# Nanobody variants against amidophosphoribosyltransferase

Target, amidophosphoribosyltransferase from Pseudomonadota: MKTNIKPLYGSWKEGFALDKHTEWSKPLGENSAGHMQFDTKRTEAGEALYQLKYKQDWSQLYPLARCLADNIKIRFPDVHFVLPMPASTRRTRQPVTEIVQMVSKITGLPHFDHLLLKESGGTPLKNLTGRQEKLDAIGERFSVFDQIQNDGCWKVVVIDDIYHTGASLESACQVLRGYSKVNKIYVATLTRR

Starting nanobody, numbered sequentially along the chain: QWQLVESGGGLVQAGGSLRLSCTASGFAVRDNNMGWYRQTAGNEREWVAWIAADGELRYADSVKGRFTISRDNAKNTVYLQMNSLKPEDTAVYYCAALLRVNGRRILRLYWGQGTPVTVSS

Modelled complex:
């Protein structure tokens, strides 16, 4: 798979995406309904991810995971564990979780699929005594399941499909930073926008 | 219910020092992972320091050697001693606790109200 590694900057130690999602996009003008049309070319990684996510083409799973695993081994040689970003939607098969399981198999690194949890929205704001609950209600919230039984302080890579602004990854890192069994956080995504 | 109340923020000149305090109620600081984060307008909250229940200390690279996190279990209080302050340390500083929910193995991050720190050049 062709890649062009892009750095991802944030509160994590280091991060990368395999490539941009889109190689180029050109406006074509409006269709007969008045909607702007675009001619878009995805990168090889972007197209593979599109087929996996939106066309449920699971044959793309191994090529994407192989490429990600190889780059994790090269760029994060000291990493111990692999974690998926939790999905927002319920599905029978979760692309990010299955990517992580495959990366784990390829690299030999253990994975913890439930360490990072995404919580459903919060409780409505009420009064001053519920200030923490008000703050939780207005943002995307993550929690940590204390899944690592190994004593020690471990280095982890958090895997997601697409990097946009990094807000979700930042929020997950905020929670994960307080987990005493993790001392270093890396990030890897399939693409970036 | 529980609370985290920060204090000790203010205006200080570059090279100066401040000591932030975070008093907890509803849980014991000795039993929980506690930390400090900071935020500037328009940016994500940045991790600064934390102290584990077992006493292990960790610091962000940007503050290592200048900031010290500590706790006083008798006062149920966590401190952040900030020395050699720089203008880039200007932010709202938040106390944080990673608390176990309902006796489950689930840990959630909780925040105080924040205390503003301004470092003038």
């Amino acid at each position: 798979m062709k890649t062009n590694i892009k750095p991802l900057y944030g509160s994590w130690k280091e991060g990368f995406a395999l490539d941009k999602h889109t190689e180029w996009s050109k406006p074509l003008g409006e269709n007969s309904a008045g909607h702007m049309q675009f001619d878009t070319k995805r990168t090889e990684a972007g197209e593979a991810l599109y087929q996996l996510k939106y066309k449920q083409d699971w044959s793309q799973l191994y090529p994407l995971a192989r490429c990600l695993a190889d780059n994790i081994k090269i760029r994060f040689p000291d990493v111990h564990f692999v974690l998926p970003m939790p999905a927002s939607t319920r599905r029978t098969r979760q692309p990010v979780t299955e990517i992580v399981q495959m990366v784990s198999k390829i690299t030999g690194l253990p994975h913890f699929d439930h360490l990072l949890l995404k919580e459903s929205g919060g409780t409505p704001l009420k009064n001053l005594t519920g200030r923490q609950e008000k703050l939780d209600a207005i943002g995307e919230r993550f929690s940590v399941f204390d899944q690592i039984q190994n004593d020690g302080c471990w280095k982890v890579v958090v895997i997601d499909d697409i990097y946009h602004t990094g807000a979700s990854l930042e929020s997950a890192c905020q929670v994960l930073r307080g987990y005493s069994k993790v001392n270093k956080i890396y990030v890897a995504t399939l693409t970036r926008r | 219910q529980w609370q985290l109340v920060e204090s000790g923020g203010g205006l200080v000149q570059a090279g100066g020092s401040l000591r932030l305090s975070c008093t907890a109620s509803g849980f014991a600081v000795r039993d929980n992972n506690m930390g400090w984060y900071r935020q500037t307008a328009g940016n994500e909250r940045e991790w600064v320091a934390w102290i584990a229940a077992d006493g292990e200390l960790r610091y962000a690279d940007s503050v290592k050697g200048r900031f010290t996190i500590s706790r006083d279990n008798a006062k149920n209080t966590v401190y952040l001693q900030m020395n050699s302050l720089k203008p880039e340390d200007t932010a709202v500083y938040y106390c944080a606790a990673l608390l176990r929910v309902n006796g489950r193995r689930i840990l959630r991050l909780y925040w105080g109200q924040g205390t503003p720190v301004t470092v003038s050049s």

All structures were predicted, and each outcome came from comparing computed interfaces rather than from a measurement.

## Arg105Trp

Arg105Trp, in the nanobody's CDR3, was strongly disfavored by the calculation, so the starting sequence remained the working design. Arg105 had rested against target Phe145 and hydrogen-bonded to the backbone of target Asp146 through both its main chain and its side chain. With tryptophan there, the nanobody could not be placed reliably on the target. A rigid indole probably could not reproduce the way a long, flexible arginine lay along the surface and ended in a hydrogen-bond donor.

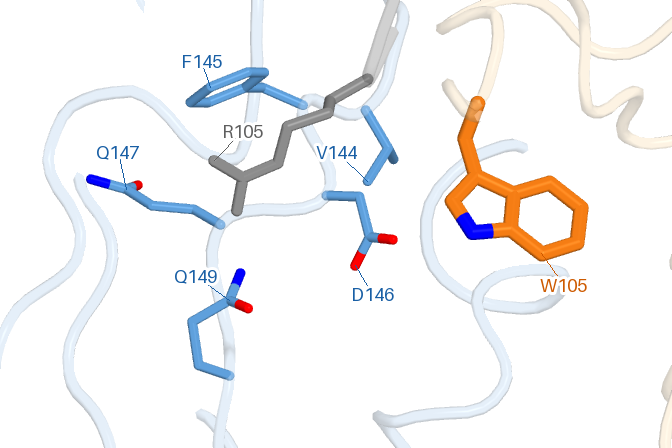
Arg105Trp, overlaid on the working design's pose, with the old side chain in gray, the new one in orange and target residues including Phe145 and Asp146 in blue. Each close-up shows one of several predicted models, with close polar atoms joined by dashes; the discussion ignores those that don't recur across predictions.

## Arg100Lys

The CDR3 mutant Arg100Lys ranked far lower than the working design. Arg100 had formed a salt bridge with target Asp146, whereas the mutant gave no dependable binding geometry. Lysine kept the positive charge, so charge alone appeared insufficient. The longer reach of arginine, or the ability of its flat guanidinium group to pair with a carboxylate, may have been what mattered.

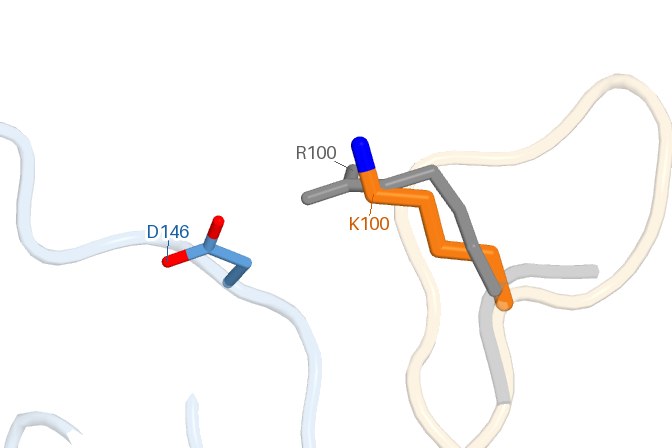
Arg100Lys, shown with target Asp146.

## Arg105Leu

Arg105Leu in CDR3 was computed to be highly unfavorable. The predicted complex was too uncertain to assign contacts to the new residue. In principle leucine could have offered a nonpolar surface to target Phe145, but its side chain could not donate a hydrogen bond to the backbone of target Asp146. Together with the tryptophan mutant, this suggested that hydrophobic bulk was no substitute for arginine's length and polar tip.

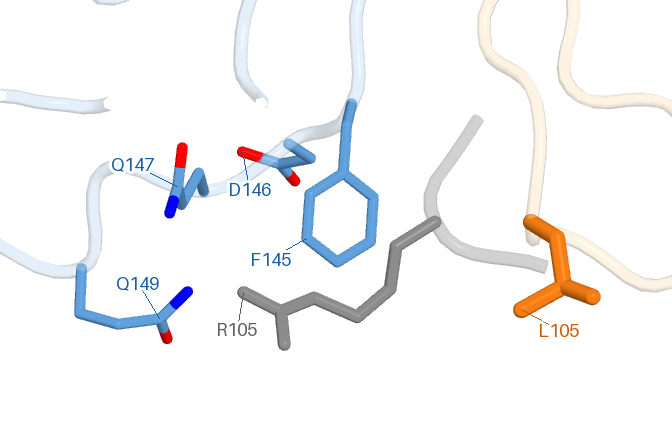
Arg105Leu, overlaid on the working design's pose beside target Phe145, Asp146, Gln147 and Gln149.

## Arg108Gln

The calculation strongly disfavored Arg108Gln, also in CDR3. Arg108 had lain against target Glu119 and formed a salt bridge with it, while also sitting near the like charge of target Arg141. The neutral mutant had no trustworthy placement on the target. The attraction to Glu119 was therefore probably worth more than any relief from repulsion by Arg141.

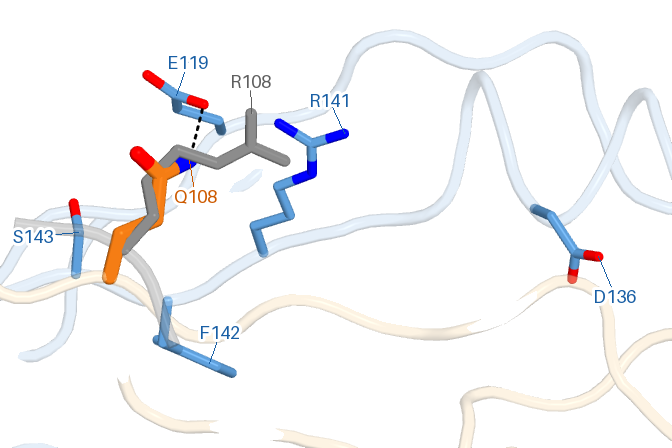
Arg108Gln, with target residues including Glu119, Arg141 and Ser143.

## Ile106Phe

With Ile106Phe in CDR3, the nanobody ranked far lower. Ile106 had made a nonpolar contact with Leu117, on a strand of the target, and the mutant yielded no reliable complex. Both side chains are hydrophobic, so shape was the likelier cause: a broad, rigid ring may not have fitted where an aliphatic chain did.

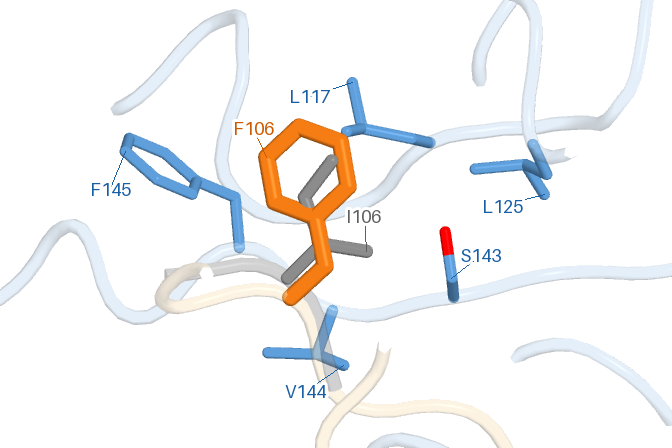
Ile106Phe, with target residues including Leu117, Ser143 and Phe145.

## Ala52Tyr

Ala52Tyr, in CDR2, was strongly favored by the calculation, and this mutant became the working design. Alanine had only grazed target Ser180. Tyrosine lay against target Gly178 and Ser180 and hydrogen-bonded to the backbone of target Arg177, where a helix gives way to a loop.

Because glycine has no side chain, it can leave backbone exposed for a flat ring to cover, and carbonyls at the end of a helix are often free to accept a hydrogen bond. The gain plausibly came from tyrosine using both features at a site that alanine was too short to fill.

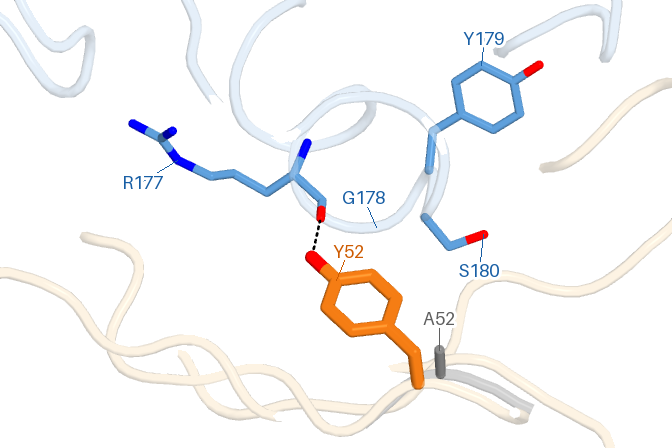
Ala52Tyr, with target Arg177, Gly178, Tyr179 and Ser180.

## Met34Val

Met34Val, in CDR1, ranked higher and was carried forward, giving a working design of Ala52Tyr + Met34Val. Neither methionine nor valine made a consistent contact with the target, so the contacts did not explain the result. This position usually points into the core of a nanobody, and an indirect effect on the neighboring binding residues was possible but not shown.

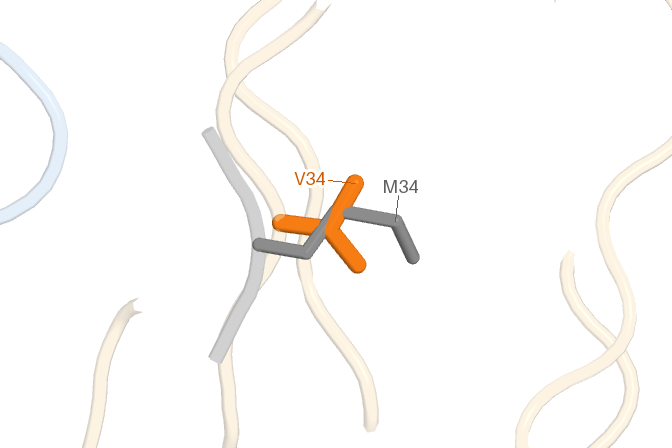
Met34Val, with no target residue near enough to be drawn.

## Tyr52Gln

Tyr52Gln in CDR2 was computed to be unfavorable relative to the new working design. Glutamine still touched target Ser180 but lacked tyrosine's contact with Gly178 and its hydrogen bond to the Arg177 backbone. Nearby, binder Trp50 lost its packing and hydrogen bond with target Arg177 and bonded to the Gly178 backbone instead.

New contacts from binder Trp2 and Gln3 to target Leu128 and Thr129, respectively, did not compensate. The tyrosine seemed to matter both for covering the helix end and, perhaps, for how Trp50 sat beside it.

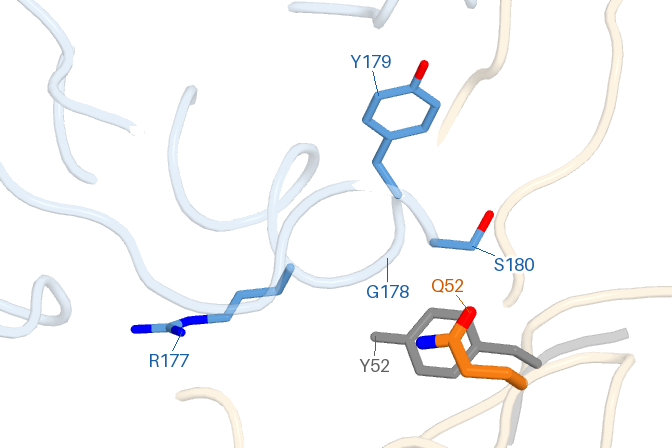
Tyr52Gln, beside the target stretch from Arg177 to Ser180.

## Tyr52Lys

The Tyr52Lys mutant ranked lower, and tyrosine was retained. Lysine lay against target Ser180 and hydrogen-bonded to its backbone, but gave up the contacts with target Arg177 and Gly178. Elsewhere, binder Asn33 gained a hydrogen bond to Ser180, and binder Arg108 came close to the like charge of target Arg141. Alanine, glutamine and lysine had all engaged only Ser180, which suggested that tyrosine's advantage lay in also reaching Arg177 and Gly178.

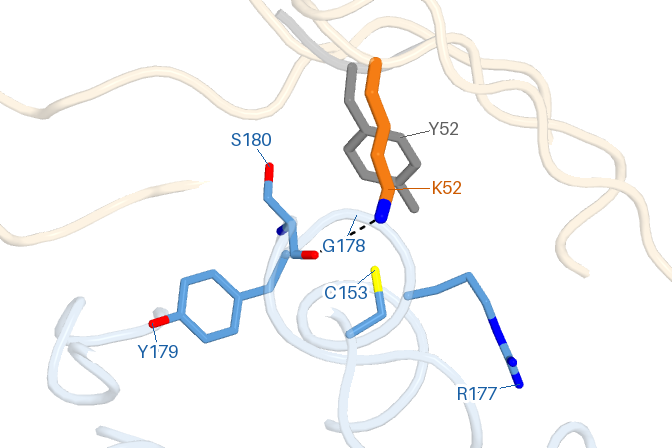
Tyr52Lys, with target Cys153 and the stretch from Arg177 to Ser180.

## Leu98Ile

The calculation heavily disfavored the CDR3 mutation Leu98Ile. Leucine had sat against target Gly178 and Tyr179, whereas isoleucine met target Gln174 and Val175, and the whole nanobody moved. Binder Asn33 lost its hydrogen bond to the Gly178 backbone, and binder Tyr37 lost its hydrogen bond and packing with Gln174.

In the displaced arrangement, binder Trp47 touched target Glu170, while binder Trp50 and Tyr52 engaged Gln174. Isoleucine has the same size as leucine but branches closer to the backbone, and that difference may have been enough to spoil the fit against the helix end.

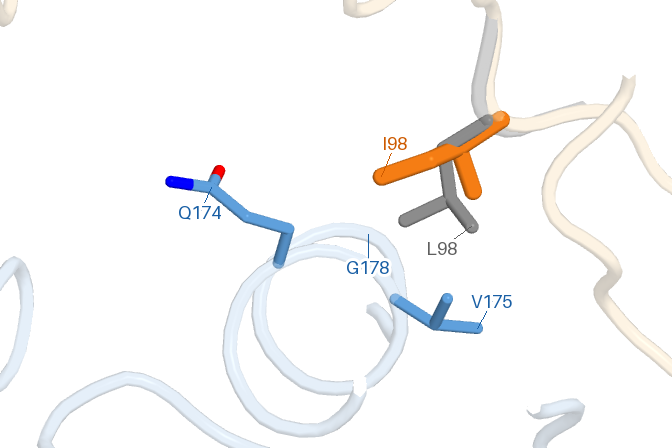
Leu98Ile, with the earlier binder overlaid on the mutant's pose beside target Gln174, Val175 and Gly178.

## Ile106Glu

Ile106Glu in CDR3 ranked far below the working design. Glutamate gave up isoleucine's contact with target Leu117 and instead touched and hydrogen-bonded to target Ser143. Binder Gln113 also gained a hydrogen bond to target Arg131. These polar contacts apparently could not make up for leaving Leu117 uncovered, and a negative charge in the vicinity of target Glu119 may have added to the cost.

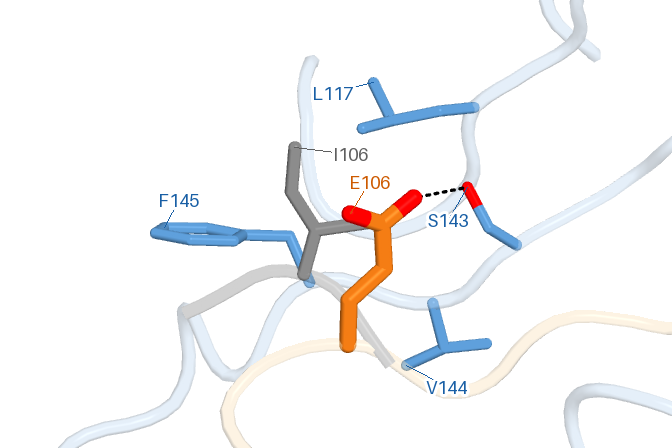
Ile106Glu, with target Leu117, Ser143, Val144 and Phe145.

## Leu109Trp

Leu109Trp, late in CDR3, was computed to be very unfavorable. Leu109 had fitted against Gln174 and Val175 on the target helix, and no convincing binding arrangement emerged for the mutant. The much larger indole probably lacked room there, although a specific clash could not be established.

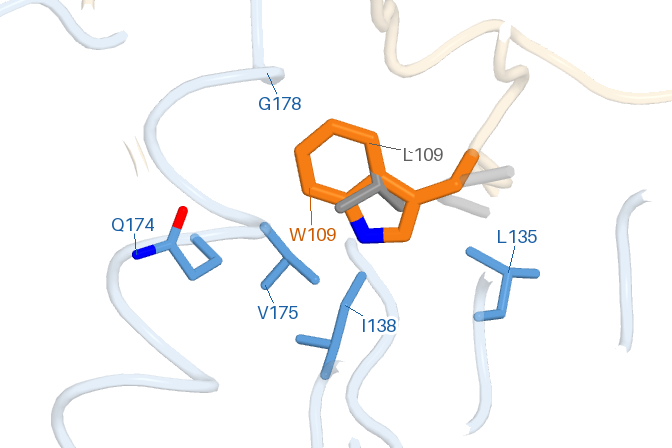
Leu109Trp, with target residues including Leu135, Ile138, Gln174 and Val175.

## Ile106Arg

Ile106Arg ranked about level with the working design and was not carried forward. Arginine preserved the contact that isoleucine had made with target Leu117. It also formed a salt bridge with target Glu119 and both touched and hydrogen-bonded to target Ser143.

The added interactions may have been offset by the cost of ordering and desolvating a long, charged side chain. Across the variants at this CDR3 position, the best-ranked residues shared an aliphatic segment that lay against Leu117.

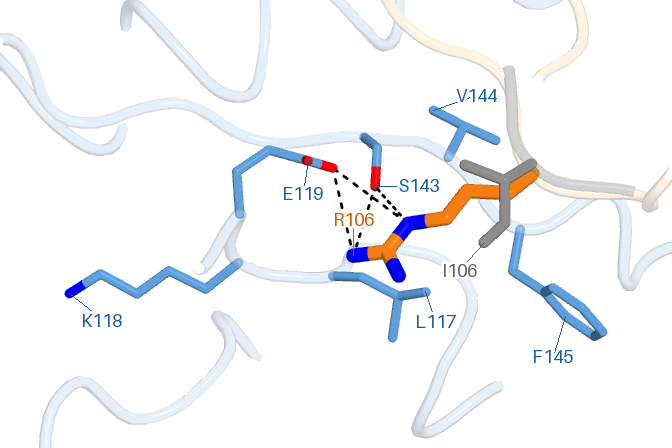
Ile106Arg, with target residues including Leu117, Glu119 and Ser143.

## Leu107Phe

The calculation was essentially indifferent to Leu107Phe in CDR3, and the working design kept leucine. Phenylalanine maintained the main-chain hydrogen bond with target Val144 but lost leucine's packing against Val144 and target Tyr179. Meanwhile binder Ile106 gained a contact with target Phe145, and binder Arg108 approached the like charge of target Arg141. The backbone pairing may have mattered more here than the side-chain packing, or the gains and losses may have cancelled.

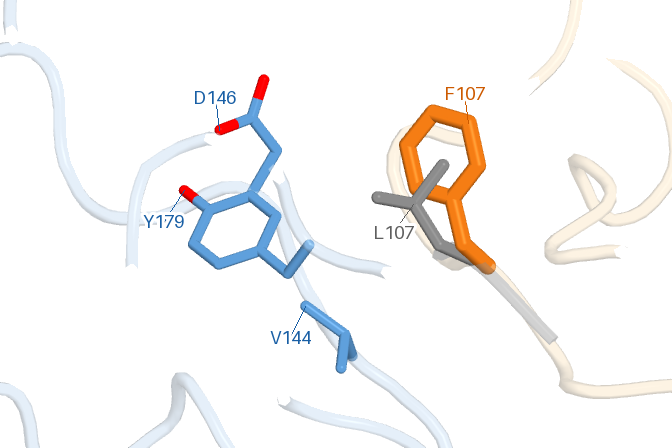
Leu107Phe, with target Val144, Asp146 and Tyr179.

## Arg58Ser

Arg58Ser, in CDR2, was strongly disfavored by the calculation. Arg58 had reached along a target loop, hydrogen-bonding to the backbones of Ser180 and Val182 and resting against Ser180 and Asn183. Serine made no lasting contact with the target. The nanobody also changed position, and binder Arg108 no longer packed against target Glu119. Arg58 thus appeared to anchor this edge of the interface across a gap that serine could not span.

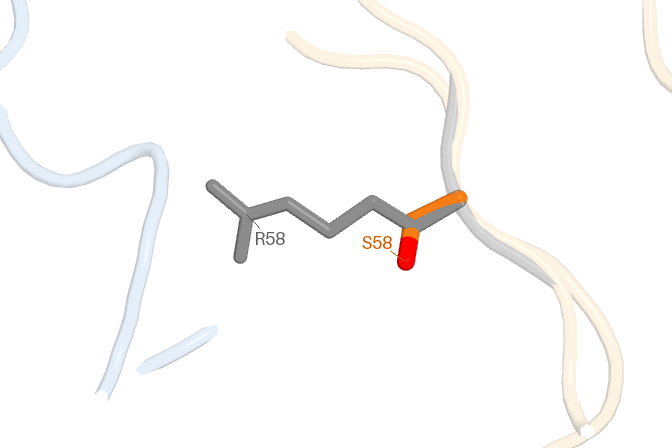
Arg58Ser, with the earlier binder overlaid on the mutant's pose and no target residue near enough to be drawn.

## Ala52Tyr + Met34Val

The best design overall was Ala52Tyr + Met34Val. It ranked far higher than the starting nanobody, and its interface was predicted with confidence.

Final sequence: QWQLVESGGGLVQAGGSLRLSCTASGFAVRDNNVGWYRQTAGNEREWVAWIYADGELRYADSVKGRFTISRDNAKNTVYLQMNSLKPEDTAVYYCAALLRVNGRRILRLYWGQGTPVTVSS

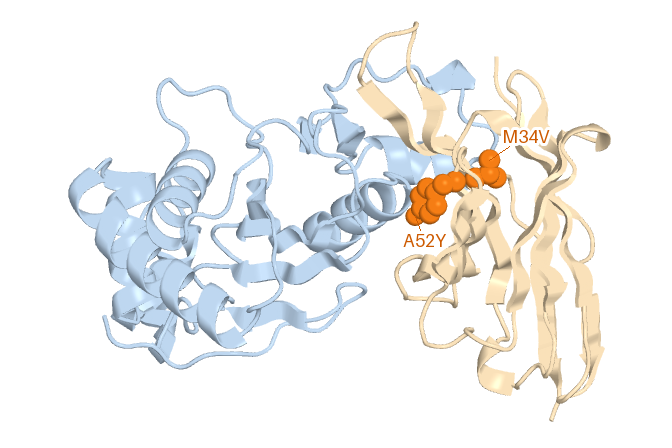
The whole final complex, with the target in pale blue, the nanobody in pale orange and its Val34 and Tyr52 side chains as orange spheres.

## What the predictions favored against this target

Along the target strand containing Val144, the predictions favored a CDR3 that paired with the target backbone through residues 105 and 107. Arginine was preferred at binder positions 100 and 108, opposite target Asp146 and Glu119, and at 105, against target Phe145. Position 106 did best with an aliphatic segment on target Leu117, supplied by isoleucine or arginine, while position 107 accepted leucine or phenylalanine.

Around the target helix ending at Gly178, the preferred binder residues were leucines at 98 and 109, a tyrosine at 52 to cover the helix end and bond to its backbone, and an arginine at 58 to reach the following loop. Binder Asn33 and Trp50 and the framework residues Tyr37, Glu44, Arg45 and Trp47 also contacted this helix but were not varied. Valine was favored over methionine at binder position 34 without any steady target contact.

The predictions argued against aromatic side chains at binder positions 105, 106 and 109, a negative charge at 106, and replacing the contacting arginines with shorter or neutral residues. They also argued against assuming that a conservative mutation was safe, since both Arg100Lys and Leu98Ile were computed to be highly unfavorable.